Scientist: The target is a DUF2555 domain-containing protein from Synechococcus.

Target sequence: MSEPVAISESILAAHTEDSVAALAQRLDADDYANPFDSLNDWHLMRALAIHRPDLVRPYVHLVDQEPFDEE

Starting minibinder: PSAADAIYARLARRAGAGGGGLLALIKRLLKKFRRRTNKLVRLILAGDEEADEFELDLEDEVDEDDEDMQEFVAELRRRFRFYKAEYKALKRA

Structure prediction before any mutation:
């Protein structure tokens, strides 16, 4: 069931090195059956890069590889 | 199943029936979604009020007569708004 995932501070605080590594593996594999699930994982990593940068430093390239909006 | 699951199931069936251009279009829309989100986050973190009116702009990418793709774009727009609210709440914390 693909619904948007909350990225609240409490949800982000619950993440650990292990859960982030699993998230990174899913993003790197990029073999989602439903693209909306890939957007959920992507936004979670982006939010963690803002709120928990120390935790996601090895993986932030997975969300920084998208070029900025051309504006 | 959610509306998003139903929308994509219809598109996936069309793509499997030899709609390779359809799959490429979907990937392009997802890439633009991610690019627009990165810009949105930069605006929010900078405290730029332009973020409030910054929206996903996909109307030129999809045939207005393609109802399945129009529903897909509508769902992307809904998620963009959802994540915008989440990022704004996160910045305030």
């Amino acid at each position: 069931m693909s619904e948007p995932v909350a990225i609240s501070e409490s949800i982000l605080a619950a993440h650990t090195e292990d859960s982030v590594a699993a998230l990174a593996q899913r993003l790197d594999a990029d073999d989602y059956a439903n693209p909306f699930d890939s957007l959920n994982d992507w936004h979670l990593m982006r939010a963690l890069a803002i709120h928990r940068p120390d935790l996601v430093r090895p993986y932030v390239h997975l969300v920084d590889q998208e070029p900025f909006d051309e504006e | 199943p959610s509306a998003a699951d139903a929308i994509y199931a219809r598109l996936a069936r069309r793509a499997g029936a030899g709609g390779g251009g359809l799959l490429a279009l979907i990937k392009r829309l997802l890439k633009k979604f991610r690019r627009r989100t990165n810009k949105l986050v930069r605006l929010i973190l900078a405290g730029d009020e332009e973020a409030d009116e910054f929206e996903l702009d996909l109307e030129d990418e999809v045939d207005e007569d393609d109802e399945d793709m129009q529903e897909f774009v509508a769902e992307l727009r809904r998620r963009f708004r959802f994540y915008k609210a989440e990022y704004k709440a996160l910045k305030r914390a």

Colleague: Every structure and effect here is computed, and none has been confirmed by experiment.

Scientist: Binder Tyr8 rests against target Asn34 and Pro35, and binder Val41 against target Arg46 and Ile50. What do p.Tyr8Leu and p.Val41Gln do together?

Colleague: They are expected to hurt, so the starting design remains the baseline. Leu8 trades target Asn34 for Phe36, while Gln41 keeps valine's partners and adds hydrogen bonds to Arg46. Losing an aromatic ring or putting an amide beside the nonpolar Ile50 could be responsible.

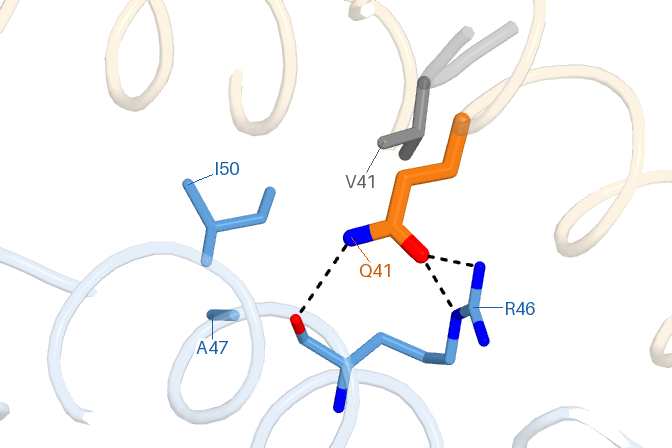
Binder p.Val41Gln near target Arg46, Ala47 and Ile50, with the old side chain gray, the new one orange and target residues blue. These views use one predicted model apiece and draw its polar contacts as dashes; only those that persist from model to model count as bonds in the text.

Scientist: What about p.Lys31Arg with p.Ala93Gln? Binder Lys31 only grazes target Glu66, and Ala93, at the binder's tip, touches target Glu9.

Colleague: The predicted effect is positive, and both replacements enter the baseline. Arg31 has no lasting target contact and Gln93 still touches Glu9, so the contacts leave the gain unexplained.

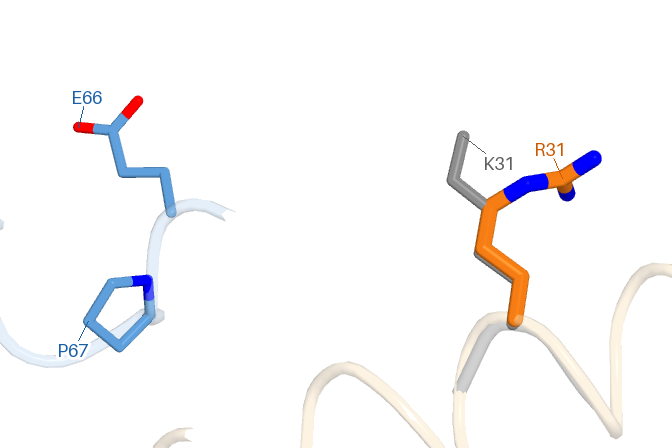
Binder p.Lys31Arg with target Glu66 and Pro67.

Scientist: In binder helix 2, Arg31 has no regular partner and Arg42 brushes target Pro67. How does p.Arg31Lys with p.Arg42Asn fare?

Colleague: Predicted binding is weaker, so both arginines stay. Neither new residue holds on to the target. Asparagine suits helices poorly, which might matter, but either replacement could be the cause.

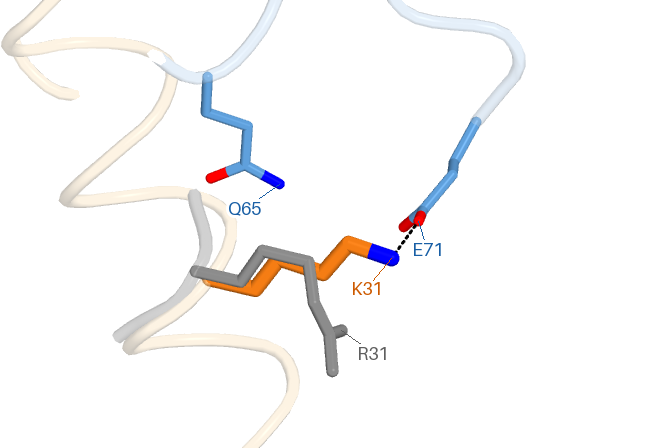
Binder p.Arg31Lys with target Gln65 and Glu71.

Scientist: Binder Arg34 lies against target Trp42, while binder Lys39 makes no consistent contact. And with p.Arg34Tyr and p.Lys39Asn?

Colleague: That variant is predicted to be damaging and is dropped. Tyr34 hydrogen-bonds to target Ser38 and touches Leu39, Trp42 and Glu66, while Asn39 finds no partner. Binder Thr37 loses target Trp42 and His43, so the ring may gain its contacts at a neighbor's expense.

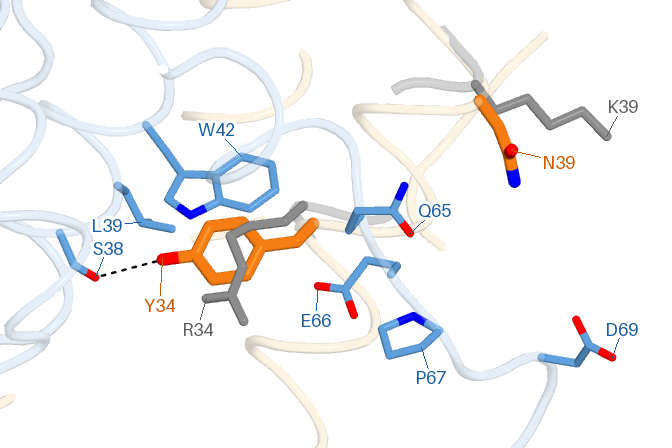
Binder p.Arg34Tyr and p.Lys39Asn with target Ser38, Leu39, Trp42 and Glu66.

Scientist: Ala4, in binder helix 1, touches target Phe36. What does p.Ala4Lys do?

Colleague: It is predicted to be tolerated without a gain, so alanine stays. Lys4 leaves Phe36 for a salt bridge with target Glu3, and binder Asp5 loses its hydrogen bond to target Asn34. These changes may cancel out.

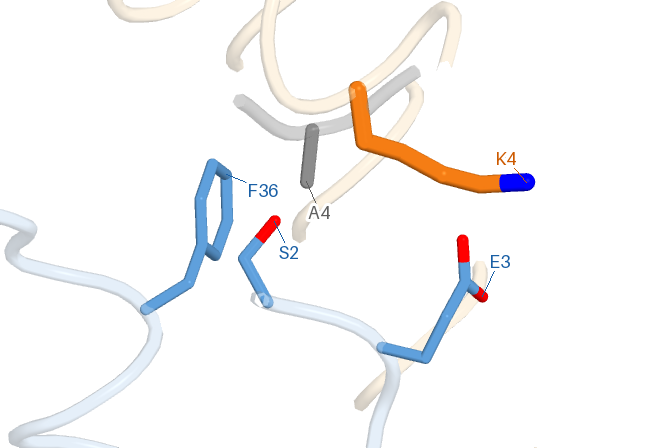
Binder p.Ala4Lys with target Ser2, Glu3 and Phe36.

Scientist: Tyr87, in binder helix 4, contacts target Ile7, His43, Arg46, Ala47 and Ile50, hydrogen-bonding to His43. What happens with p.Tyr87Met, plus p.Lys39Val at the unpartnered lysine?

Colleague: The predicted effect is negative, and the baseline stands. Met87 gives up Ile7, Ile50 and the hydrogen bond, and Val39 has no partner. A flexible chain may fill this site less well than a ring, though valine's poor fit to helices could also contribute.

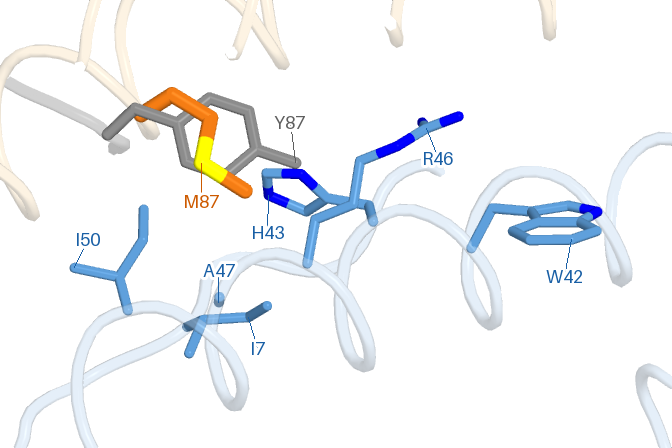
Binder p.Tyr87Met with target Ile7, His43, Arg46, Ala47 and Ile50.

Scientist: Returning to binder Ala4, against target Phe36, what about p.Ala4Pro?

Colleague: This is expected to help, and it joins the baseline. Pro4 keeps Phe36 and adds target Ser2 and Glu3. Proline fits well at the start of a helix, and its compact ring probably packs against both the target's N-terminal segment and Phe36, which lysine leaves behind.

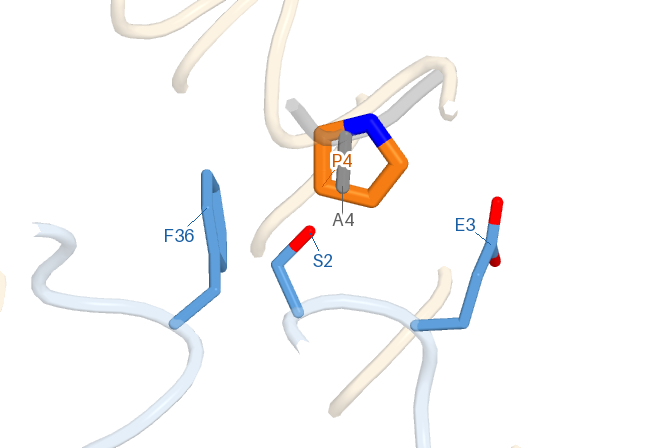
Binder p.Ala4Pro with target Ser2, Glu3 and Phe36.

Scientist: Binder Tyr8 meets target Asn34 and Pro35, and binder Phe33 meets target Leu39. What comes of p.Tyr8Trp with p.Phe33Tyr?

Colleague: The pair is predicted to be advantageous and is carried forward. Trp8 keeps its partners and hydrogen-bonds to the backbone of target Ala33. Tyr33 keeps Leu39 and reaches target His43, with a hydrogen bond too. Each preserves aromatic packing while adding a polar anchor, a plausible benefit, though their shares cannot be separated.

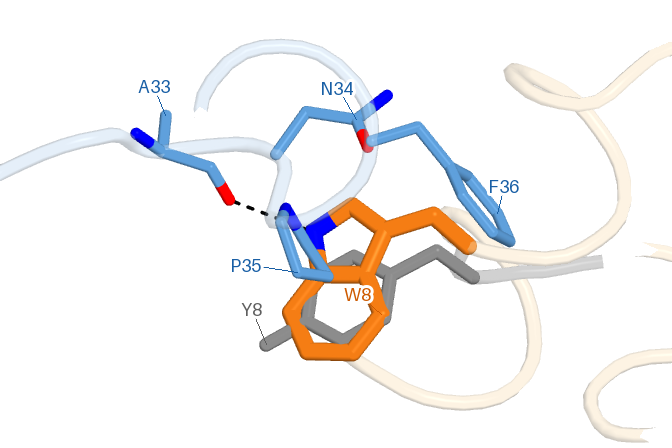
Binder p.Tyr8Trp with target Ala33, Asn34, Pro35 and Phe36.

Scientist: Binder Arg79 lies against target Pro4 and Phe36 and hydrogen-bonds to Asn40 and the Ser2 backbone. Suppose p.Arg79Leu comes with p.Tyr33Phe, at the tyrosine touching target Leu39 and His43?

Colleague: Predicted binding is much weaker, and neither is kept. Phe33 loses His43. Leu79 touches target Pro4 and Leu39 but loses Phe36 and both hydrogen bonds, and binder Arg78 loses its salt bridge to target Glu3. Arginine probably ties the target's N-terminal segment to the helix carrying Asn40, although the loss at binder position 33 may share the blame.

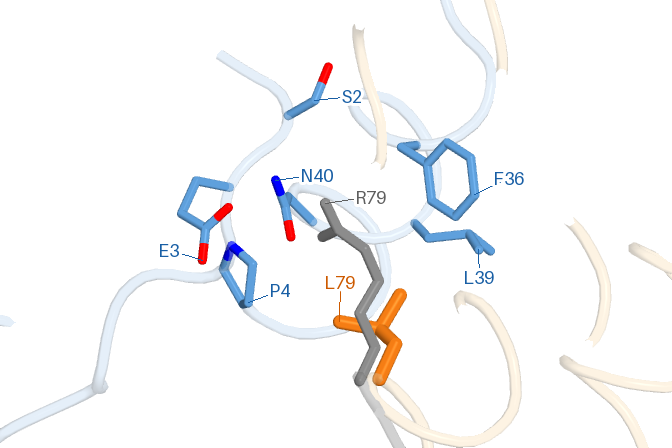
Binder p.Arg79Leu with target Ser2, Pro4, Phe36, Leu39 and Asn40.

Scientist: Binder Phe72 and Arg79 both touch target Phe36. How about p.Phe72Val with p.Arg79Lys?

Colleague: They are predicted to be harmful, so the baseline holds. Val72 still reaches Phe36. Lys79 keeps both hydrogen bonds but swaps target Pro4 and Phe36 for Leu39. Arginine's broad, flat tip may matter beyond its charge, or the smaller valine may cover Phe36 less well.

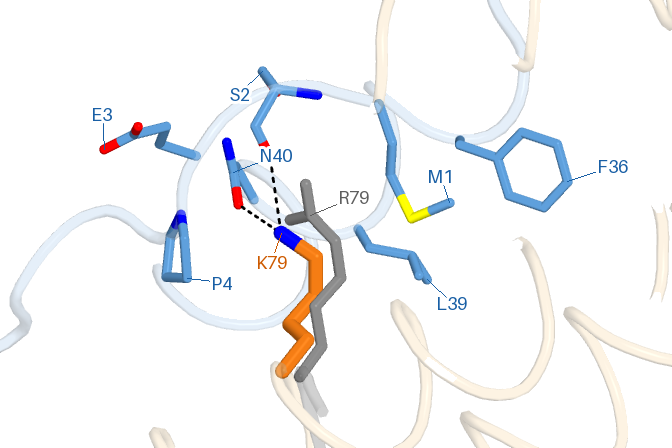
Binder p.Arg79Lys with target Ser2, Pro4, Phe36, Leu39 and Asn40.

Scientist: Binder Tyr83 touches target Pro4, Val5, Ile7 and His43, hydrogen-bonding to the Val5 backbone. What if p.Tyr83Gln accompanies p.Trp8Tyr, at the tryptophan bonded to target Ala33?

Colleague: The combination is expected to hurt and is set aside. Tyr8 keeps target Asn34 and Pro35 but loses the Ala33 bond. Gln83 retains the Val5 bond but packs against His43 alone. Less nonpolar coverage at binder position 83, the missing bond at position 8, or both could explain it.

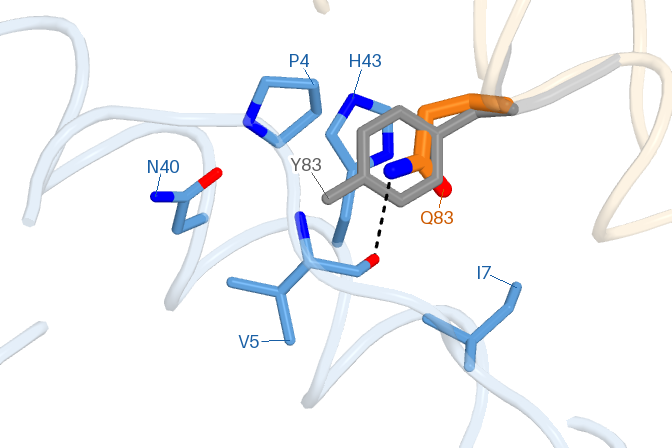
Binder p.Tyr83Gln with target Pro4, Val5, Ile7 and His43.

Scientist: Glu75, in binder helix 4, leans on target Phe36. What is the effect of p.Glu75Pro?

Colleague: The predicted effect is negative, so glutamate stays. Pro75 still touches Phe36, but binder Pro4 loses target Ser2 and Glu3, and binder Arg78 loses target Pro4. Proline lacks the backbone hydrogen needed within a helix, so it probably distorts this one.

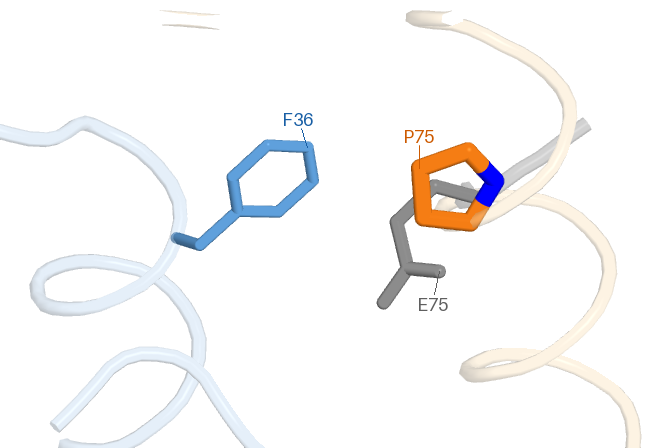
Binder p.Glu75Pro with target Phe36.

Scientist: In this baseline, binder Lys39 touches target Phe68, and Tyr87 spans target Ile7, His43, Arg46, Ala47 and Ile50. What about p.Lys39Glu with p.Tyr87His?

Colleague: They are predicted to be harmless, with no advantage, and are not adopted. Glu39 loses its contact, and His87 keeps only Ile7 and Ala47. The contacts alone would suggest a cost. Perhaps a ring reaching Ile7, which methionine does not provide, is enough, though the accompanying replacements differ.

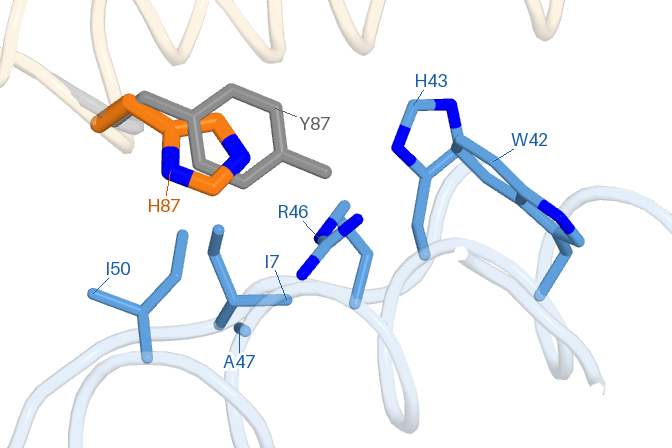
Binder p.Tyr87His with target Ile7, His43, Arg46, Ala47 and Ile50.

Scientist: Binder Tyr33 hydrogen-bonds to target His43, and binder Tyr83 to the target's Val5 backbone. How do p.Tyr33Gln and p.Tyr83Phe fare?

Colleague: Predicted binding weakens, and both tyrosines remain. Gln33 touches only target Leu39. Phe83 keeps target Pro4, Ile7 and His43 but loses Val5. Tyrosine may suit both sites because it packs and hydrogen-bonds at once, although neither is changed alone.

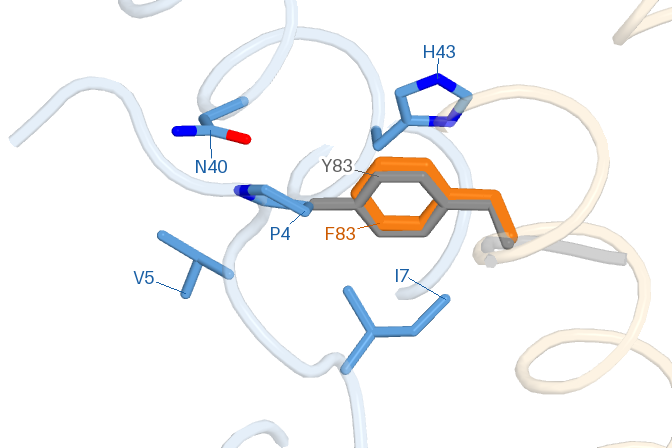
Binder p.Tyr83Phe with target Pro4, Val5, Ile7 and His43.

Scientist: Leu90, in binder helix 4, sits against target Ile7, Ser8, Glu9 and Leu12. And p.Leu90Ile?

Colleague: Predicted binding is about the same, so leucine stays. Ile90 keeps Ile7 and Leu12 and exchanges the other two for target Ile50. This largely nonpolar patch seems to accept either shape.

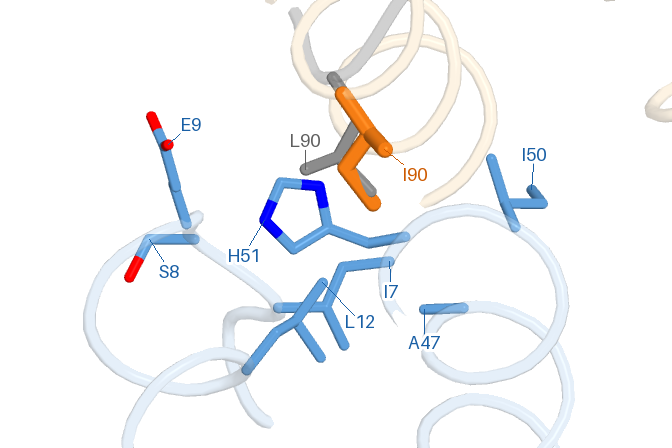
Binder p.Leu90Ile with target Ile7, Ser8, Glu9, Leu12 and Ile50.

Scientist: Binder Arg35 touches target Glu66. What does reversing its charge with p.Arg35Glu do?

Colleague: It is predicted to be tolerated, leaving the baseline as it is. Glu35 just skims target Pro67. Despite the acidic target residues nearby, a positive charge here apparently contributes little.

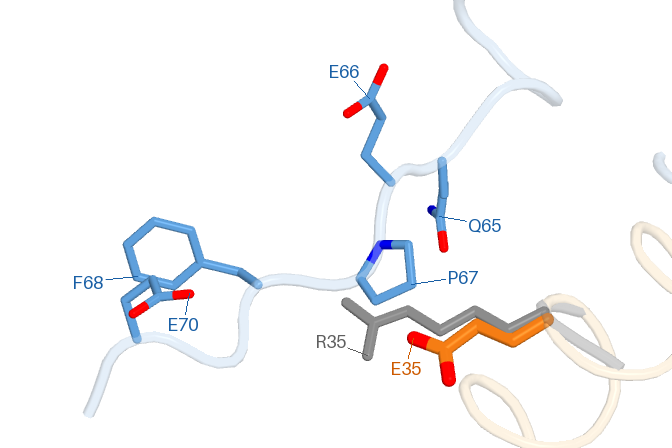
Binder p.Arg35Glu with target Glu66, Pro67 and Glu70.

Scientist: What about p.Lys39Glu with p.Arg42Gln? The binder's lysine touches target Phe68, and its arginine now has no fixed partner.

Colleague: The predicted effect is neutral, and neither is taken up. Neither new residue stays in contact with the target, which suggests both positions are peripheral. Glutamate and glutamine also suit helices better than the asparagine and valine tried in this stretch.

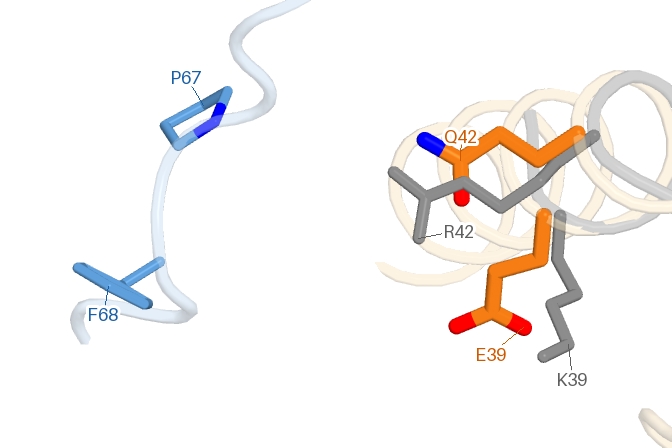
Binder p.Lys39Glu and p.Arg42Gln with target Pro67 and Phe68.

Scientist: At binder Glu75, against target Phe36, how does p.Glu75Ile compare?

Colleague: It is expected neither to help nor to hurt, so it is not retained. Ile75 keeps Phe36, while binder Arg78 loses target Glu3 and Pro4. The acid seems dispensable, which supports a backbone explanation for proline's predicted cost.

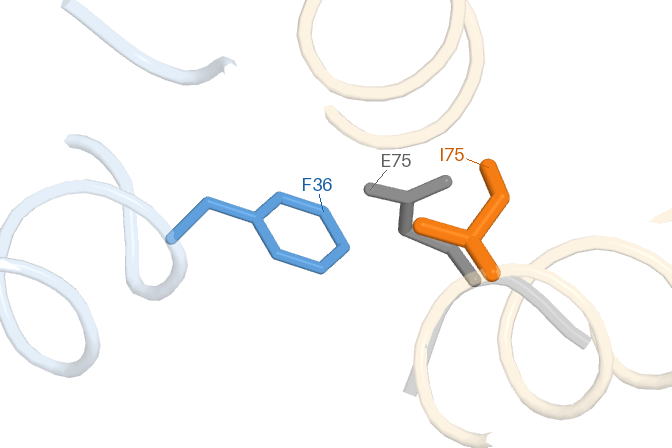
Binder p.Glu75Ile with target Phe36.

Scientist: Asp5, in binder helix 1, hydrogen-bonds to target Ser2 and Asn34. What happens with p.Asp5Glu?

Colleague: It is predicted to be harmless but no better, so aspartate stays. The longer Glu5 loses both bonds and only brushes target Met1, Ser2 and Asn34. Those bonds probably add little.

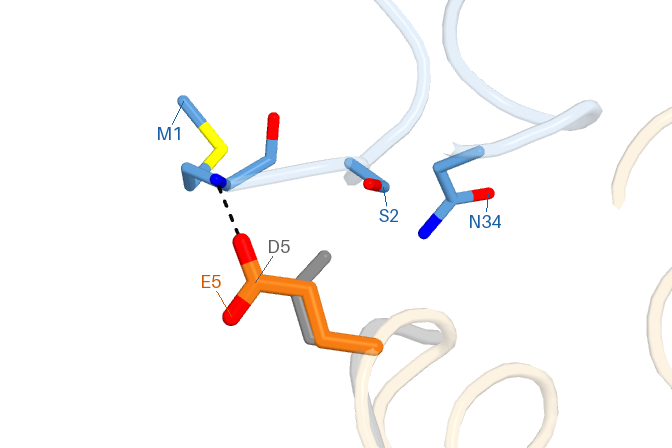
Binder p.Asp5Glu with target Met1, Ser2 and Asn34.

Scientist: Which design comes out best overall?

Colleague: The one carrying p.Ala4Pro, p.Tyr8Trp, p.Lys31Arg, p.Phe33Tyr and p.Ala93Gln. Its predicted binding is far stronger than the starting design's, and its interface is modelled with confidence.

Final sequence: PSAPDAIWARLARRAGAGGGGLLALIKRLLRKYRRRTNKLVRLILAGDEEADEFELDLEDEVDEDDEDMQEFVAELRRRFRFYKAEYKALKRQ

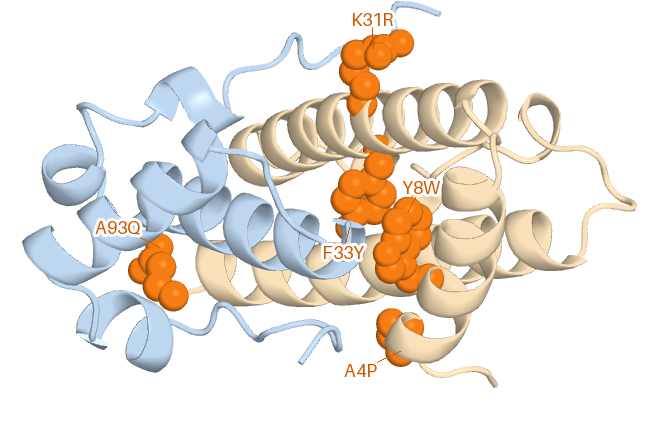
The final complex, with the target pale blue, the binder pale orange and side chains that differ from the start as orange spheres.

Scientist: So what does this target want from a binder?

Colleague: The predictions favor covering its N-terminal segment and the helical face from Pro35 to Ile50 with side chains that combine packing and hydrogen bonding. On the binder, that means Trp8 at target Ala33 to Pro35, Tyr33 at target Leu39 and His43, Arg79 between target Ser2 and Asn40, and Tyr83 along target Pro4 to Ile7. The evidence for these comes from paired replacements, whereas the predicted benefit of a compact proline at binder position 4, beside target Phe36, is isolated.

They also favor a ring at binder position 87 and accept leucine or isoleucine at 90. Binder Asn38 hydrogen-bonds to target Arg46 and Val63 in both the starting and final models, but is never varied. Binder positions 5, 35, 39, 42 and 75 allow some latitude. The predictions argue against proline within helix 4, against giving up Arg79 or the tyrosines at 33 and 83, and against assuming that an extra salt bridge or hydrogen bond makes a better binder.